Q: The target is a pyridoxamine 5'-phosphate oxidase family protein from Eubacteriales.

Target sequence: MIEIDYDNTKIEFIQYLNNQNNIVLSTCSNNKVTSRTMCFVSDGFVLYLLTGKRSNKCKQIEKNENVSLCVENMQIEGKAKIIGSPMEDKNIEVSKIFRNKHKGYFERFAHFKVATFIEVKCDYLKQWKIANDKDYFYCIDVGKERATKHT

Starting minibinder: MRKFEKEGQEILEEILSLPNQDPDDLAEFLDDSDDPDFKYVASLIKESGIDIAFAIVRAELAASRAQ

The predicted pose of the binder on its target:
Amino acid sequence: MIEIDYDNTKIEFIQYLNNQNNIVLSTCSNNKVTSRTMCFVSDGFVLYLLTGKRSNKCKQIEKNENVSLCVENMQIEGKAKIIGSPMEDKNIEVSKIFRNKHKGYFERFAHFKVATFIEVKCDYLKQWKIANDKDYFYCIDVGKERATKHT
Amino acid sequence: MRKFEKEGQEILEEILSLPNQDPDDLAEFLDDSDDPDFKYVASLIKESGIDIAFAIVRAELAASRAQ
């Protein structure tokens, strides 16, 4: 394990997330795990997803905020919160980001009464890479602002 | 075979073309509408799953346009 530059690693991870359109969200309550692919946007290490507030994933998050996400070789652990309708004034900036990236999906579904954003604050991110015939894990601990490289 | 209203046909075609739709969210959104056609599609998703429901809806949209 080698400590590496946090700011440079953060920039690379954020840029990677900004180039992704979809992510798998895993939620858990009462020892039952469920997963689904969802459209998402990122703002730094905060992710936003649009869903129906009566969905099983929202019921699970209300009982257990701990979530896992996966996109390609990146794994994320974080805490999820139901933050309300895209149409609420407090969510206007999130809606701008989401609409910009997912215009069709947003315009079709965001105005529905049951629509809500999920906010995920990332705690830990790791990405597996193959470089120069070797496997490396690059890890970020968001709370500690620490990046590491593992072999 | 269901015949969809003309304005609903365009909306349903758009919905079918959108990527990465969680079936649970889609069913919830469609059921939240007052439109009987959308509620019908929501019930198909709940009863038969999204793949079968979309196949049925695509066939019914094609039949509706042919008339």
């Amino acid at each position: 394990m080698i400590e590496i530059d946090y700011d440079n690693t953060k920039i690379e991870f954020i840029q990677y997330l900004n180039n992704q359109n979809n992510i798998v969200l895993s939620t858990c309550s009462n020892n039952k795990v469920t997963s689904r692919t969802m459209c998402f946007v990122s703002d730094g290490f905060v992710l936003y997803l649009l869903t129906g507030k009566r969905s099983n994933k929202c019921k699970q998050i209300e009982k257990n905020e701990n979530v896992s996400l996966c996109v390609e070789n990146m794994q994320i652990e974080g805490k999820a919160k139901i933050i309300g309708s895209p149409m609420e004034d407090k969510n206007i900036e999130v809606s701008k980001i989401f609409r910009n990236k997912h215009k069709g999906y947003f315009e079709r579904f965001a105005h529905f009464k049951v629509a809500t954003f999920i906010e995920v604050k990332c705690d830990y991110l790791k990405q597996w890479k193959i470089a120069n015939d070797k496997d490396y894990f690059y890890c970020i601990d968001v709370g500690k602002e620490r990046a590491t490289k593992h072999t | 075979m269901r015949k969809f209203e003309k304005e609903g046909q365009e909306i349903l075609e758009e919905i079918l073309s959108l990527p990465n739709q969680d079936p649970d969210d889609l069913a919830e959104f469609l059921d939240d509408s007052d439109d009987p056609d959308f509620k019908y599609v929501a019930s198909l998703i709940k009863e038969s799953g999204i793949d079968i429901a979309f196949a049925i809806v695509r066939a019914e949209l094609a039949a509706s346009r042919a008339q």

A: All structures and binding effects here are computed, not measured, and may be mistaken.

Q: How does the binder substitution D24E fare?

A: Predicted binding is sharply reduced. D24, in helix 2, has no stable contact with the target, yet the variant cannot be placed reliably. The contacts offer no explanation.

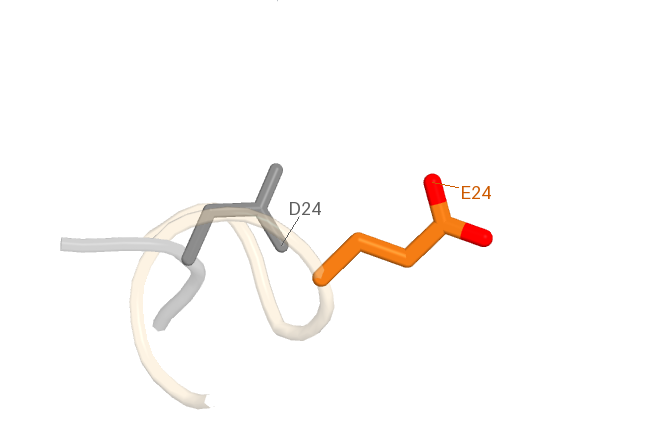
D24E, with no target residue near enough to draw; close-ups show old side chains in gray, new ones in orange and target residues in blue. Throughout, dashed lines are the polar contacts of just the one model drawn; a bond that most other predictions lack is treated as absent in the text.

Q: What about I15V/F29Y?

A: The pair ranks worse than the start. V15 in helix 1 still meets the target's R108 and F109. Y29 in helix 2 keeps the phenylalanine's place among target T51, G52, F109, F112, V114 and A115, adding a hydrogen bond to the T51 backbone. Burying a hydroxyl or shrinking residue 15 may cost more than that bond returns.

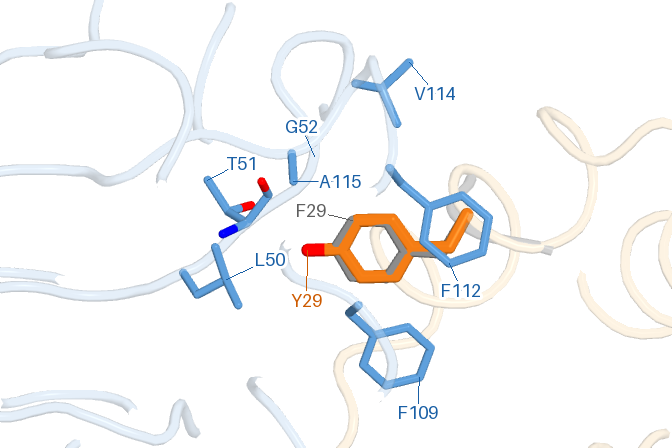
F29Y among target T51, G52, F109, F112 and V114.

Q: And L18H?

A: It is predicted to weaken binding. L18, in the loop after helix 1, lies against the target's G104, Y105, R108 and F109, whereas histidine makes no lasting contact. This largely nonpolar patch probably prefers a greasy side chain.

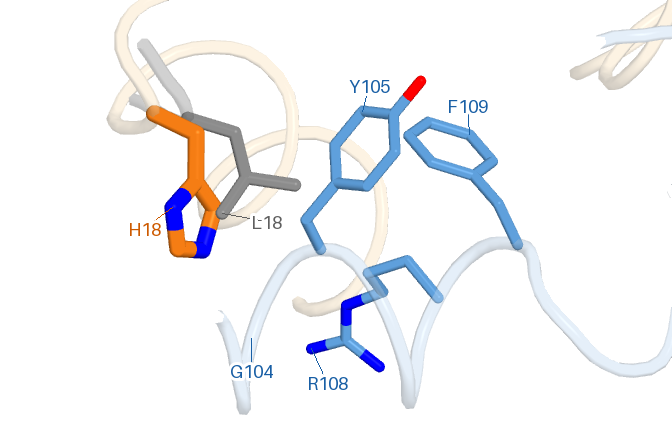
L18H beside target G104, Y105, R108 and F109.

Q: What does L26E do?

A: Predicted affinity falls steeply. L26 in helix 2 rests on the target's F109, and with glutamate no dependable complex emerges. A charge is probably costly to bury against that ring.

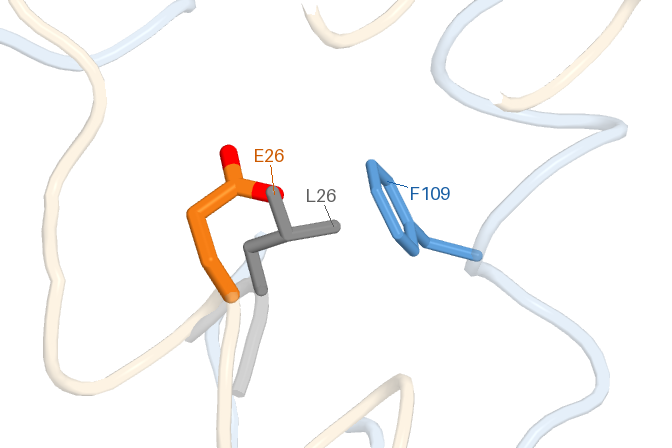
L26E next to target F109.

Q: How about L18M/Q21V?

A: Predicted binding is improved, making this the running best. M18 keeps the target's R108 and F109 but gives up G104 and Y105. In the same loop, Q21 only grazes target Y105 and F109, while valine sits against both. Better nonpolar cover of those rings is a plausible reason, though neither substitution is tested alone.

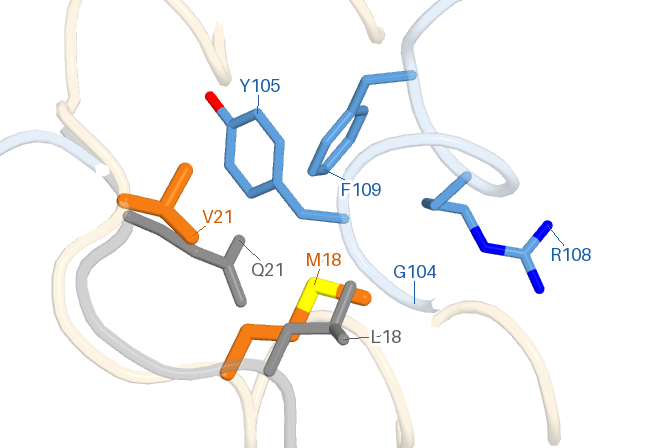
L18M/Q21V with target G104, Y105, R108 and F109.

Q: What happens with E14K/L26M/E28R?

A: The calculation strongly disfavors it. In helix 1, E14's salt bridge to the target's R108 becomes a meeting of like charges. E28 in helix 2 hydrogen-bonds to the backbone of target K53, R54 and S55; arginine loses that hold and lands near the target's positive K59. M26 still reaches target F109, so the charge reversals are the likelier cause.

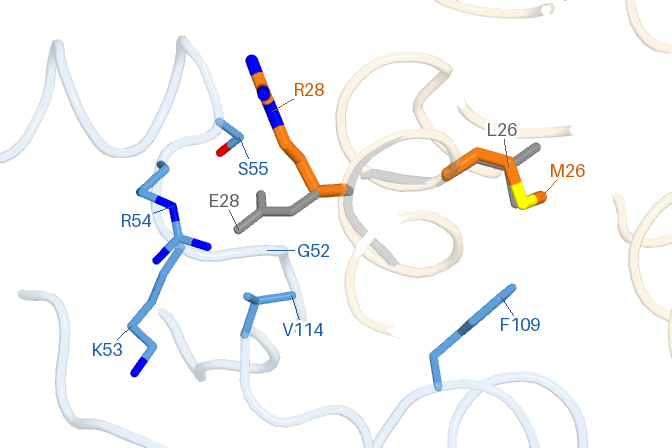
E28R and L26M near target K53, R54, S55 and F109.

Q: And I15M/D24I/D25S?

A: It ranks far worse, with no trustworthy binding mode. Before the change, I15 touches the target's R108 and D24 brushes its S55 and N56. D25 in helix 2 does more, hydrogen-bonding to target T51 and the G52 backbone and forming a salt bridge with K57. Losing that carboxylate is the main suspect, but it is not isolated.

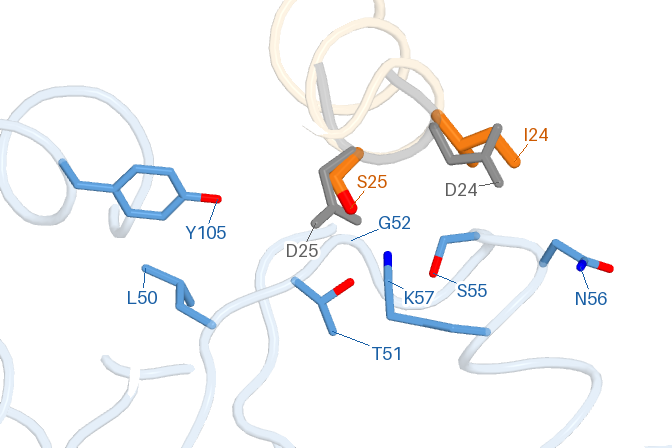
D25S and D24I overlaid on the earlier design's pose, near target T51, G52, S55, N56 and K57.

Q: What comes of N20D/D22H/S33A?

A: Predicted affinity drops a long way. In the loop before helix 2, residue 20 shifts from the target's T37 to C39. H22 stays against target R36 and reaches T37, but lacks D22's salt bridge to K57, which may be the main cost. Residue 33, just past helix 2, only skims target F112 either way.

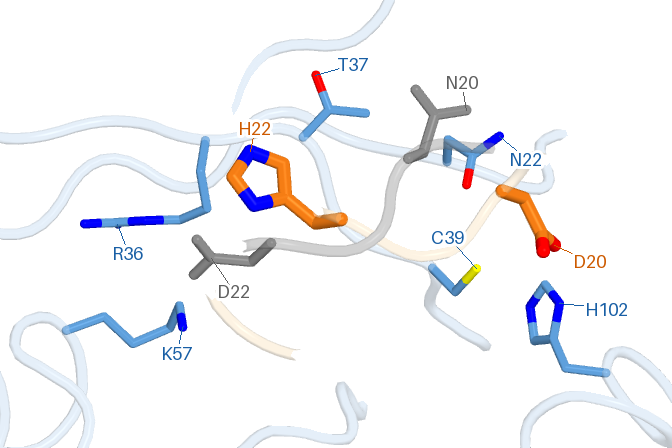
D22H and N20D near target R36, T37, C39 and K57.

Q: What about D22N alone?

A: It is predicted to weaken binding greatly. Asparagine is about the size of aspartate but neutral: the salt bridge goes, leaving only faint contact with the target's R36 and K57. This suggests that the negative charge itself matters between these basic residues.

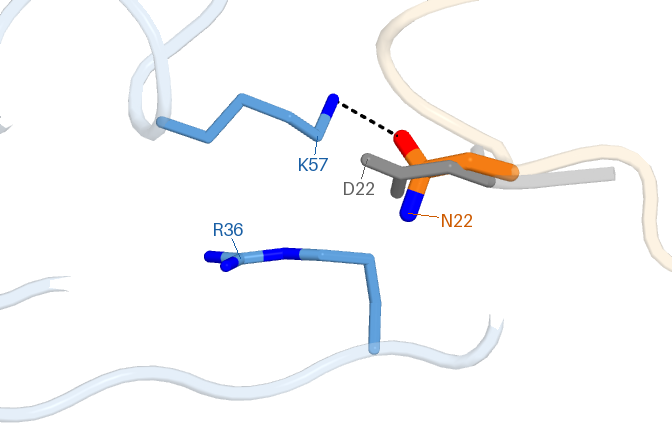
D22N beside target R36 and K57.

Q: How does I11E/E28G/D32E do?

A: Predicted binding is reduced. E11 in helix 1 keeps isoleucine's contact with the target's R108 and adds a salt bridge. E32, ending helix 2, preserves the aspartate's hydrogen bonds to the backbone of target K113 and V114. G28, however, loses the bonds to target K53, R54 and S55 and may loosen the helix, probably outweighing any gain.

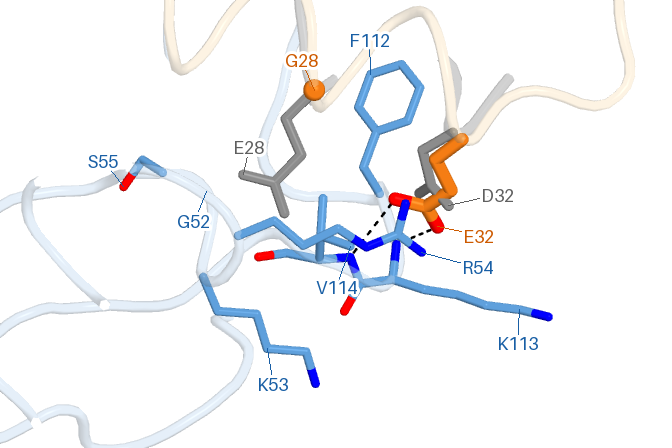
D32E and E28G along target K53, R54, S55, K113 and V114.

Q: And V21T/D25P/D32P?

A: This ranks far below the running best, and its placement is uncertain. Threonine brings a hydroxyl to where V21 meets the target's Y105 and F109. The prolines remove the carboxylates that bond to target T51, G52 and K57 and to the K113–V114 backbone, and may distort helix 2.

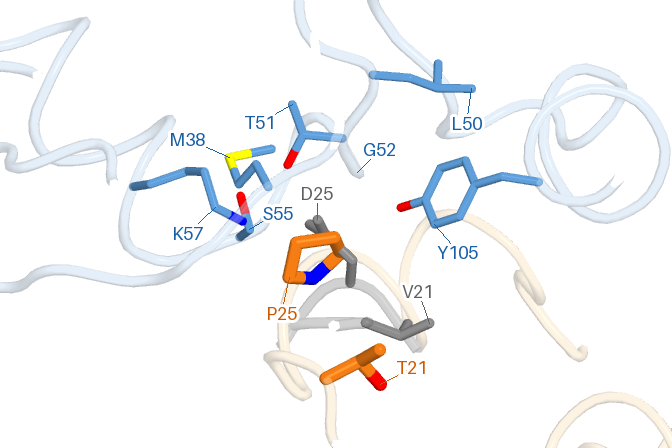
D25P and V21T laid onto the earlier design's pose, near target T51, G52, K57 and Y105.

Q: What does D22S/S33T give?

A: Predicted affinity falls heavily, and the binder docks differently. S22 holds nothing steadily, giving up the target's R36 and K57. Residue 33 leaves the edge of target F112 to lie against S55 and form a backbone hydrogen bond with N56. The loss is consistent with position 22 needing its charge.

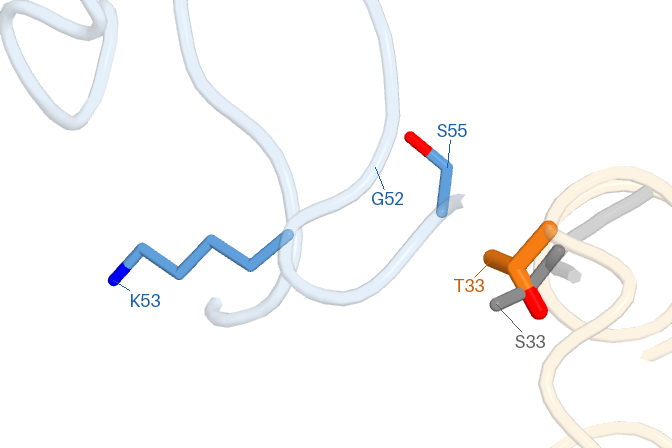
S33T, with the old binder superimposed on the variant's pose, near target G52, K53 and S55.

Q: How about E14N/F29L?

A: The pair is strongly disfavored by the calculation, which finds no reliable arrangement. Asparagine cannot replace E14's salt bridge to the target's R108, and leucine probably underfills the site that F29 occupies beside target F109, F112 and V114. Either could be responsible.

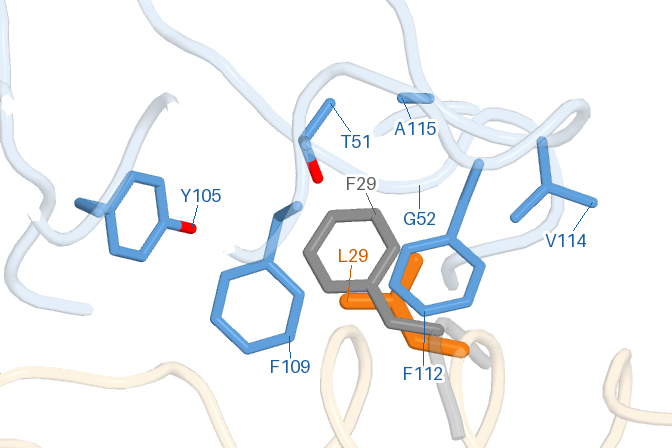
F29L among target T51, G52, F109, F112 and V114.

Q: What does D24E do on the running best, which carries L18M/Q21V?

A: Here it is predicted to strengthen binding, and it is kept. D24 only brushes the target's S55 and N56; the longer glutamate lies against S55 and hydrogen-bonds to the N56 backbone, so reach probably helps. The same substitution ranks far worse in the opening round, a reversal the contacts do not explain.

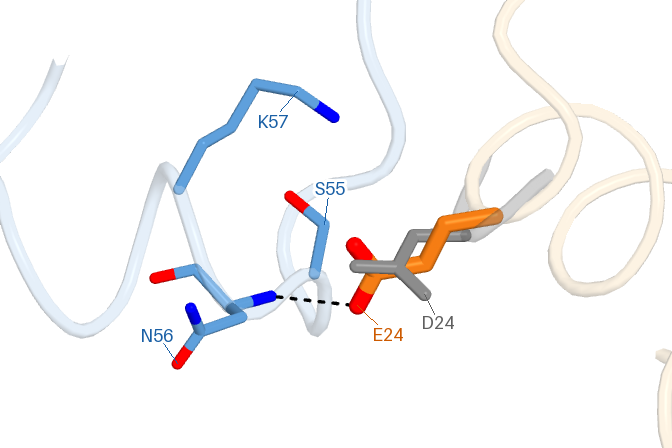
D24E beside target S55, N56 and K57.

Q: And N20Y/D32S/F38L?

A: Predicted affinity rises, and all three join the running best. Y20 stays against the target's T37 and trades a hydrogen bond with target N22 for one to the T37 backbone. S32 drops the backbone bonds to target K113 and V114 but still touches V114. Residue 38, in helix 3, has no steady target contact in either form. Tyrosine may supply the gain, but the credit cannot be separated.

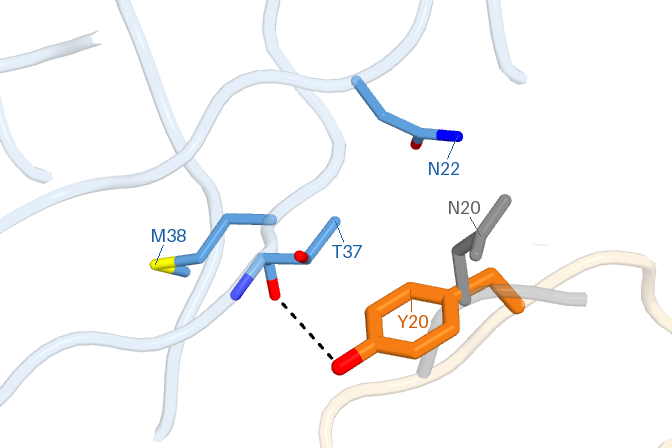
N20Y near target N22, T37 and M38.

Q: What about V21H/D25Q/F29I?

A: It ranks much worse, leaving no credible docking. The changes disturb V21's fit against the target's Y105 and F109, D25's salt bridge to target K57, and F29's broad contact from target T51 to A115. Lost charge and poorer nonpolar fit could both contribute.

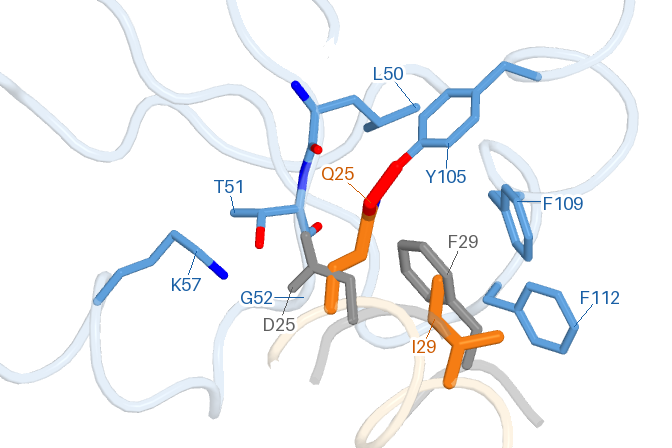
D25Q and F29I near target T51, G52, K57, F109 and F112.

Q: What is the effect of E14D?

A: Predicted binding is essentially unchanged, so E14 stays. Aspartate keeps the salt bridge to the target's R108 and also rests against it, suggesting that charge matters more than length here.

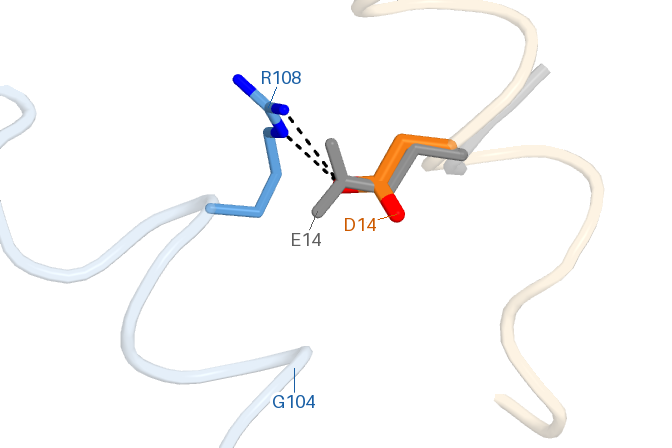
E14D beside target G104 and R108.

Q: And Y20R/E24K/L26I?

A: Predicted binding is greatly reduced. R20 loses tyrosine's hold on the target's T37, and K24 loses glutamate's on target S55 and N56. I26 still meets target F109, though binder V21 slips off it. The added positive charges are probably unwelcome near the target's R36 and K57.

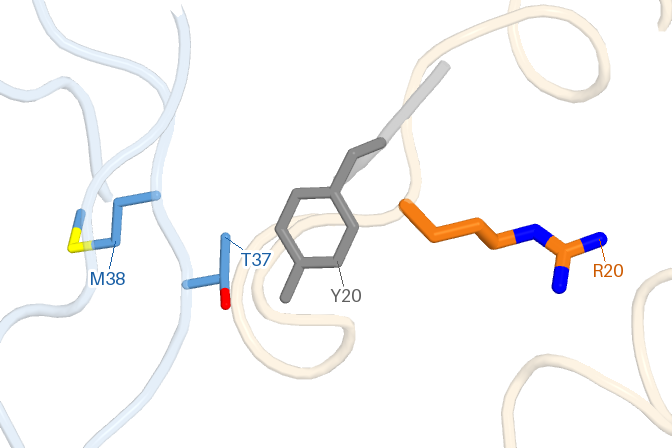
Y20R near target T37 and M38.

Q: Which design is best overall?

A: The one carrying L18M/N20Y/Q21V/D24E/D32S/F38L. It ranks far better than the start, with a confidently predicted interface.

Final sequence: MRKFEKEGQEILEEILSMPYVDPEDLAEFLDSSDDPDLKYVASLIKESGIDIAFAIVRAELAASRAQ

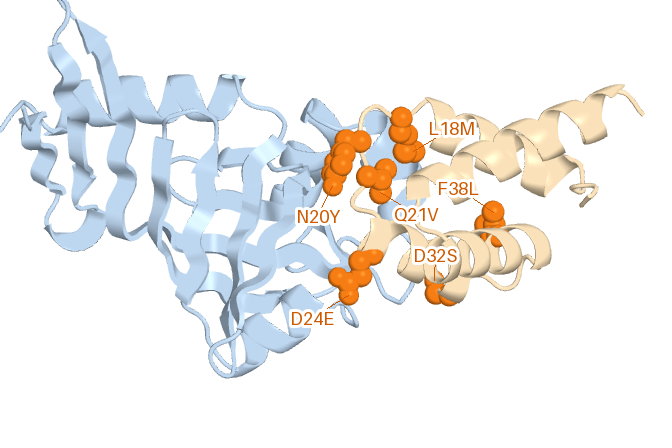
The final complex, with the target pale blue, the binder pale orange and side chains that differ from the start as orange spheres.

Q: What does this target want from a binder?

A: The predictions favor a nonpolar center ringed by acidic side chains. Binder I15, M18, V21 and L26 cover the target's patch around Y105 and F109, while F29 fills the neighboring site by F112 and V114. No variant replacing that phenylalanine ranks as well, although each carries other changes.

Around this center, the calculation favors D22 and D25 facing target K57, E28 at the K53–S55 backbone, and either acid at position 14 facing R108. Only D22's charge is tested in isolation. E24 reaching target N56 helps once M18 and V21 are present. Y20 suits target T37 as part of a favored combination, in which position 32 tolerates serine.

The predictions argue against neutralizing or reversing those acidic positions, putting histidine at 18 or glutamate at 26, and introducing glycine or proline into helix 2, though that last warning rests on combined substitutions.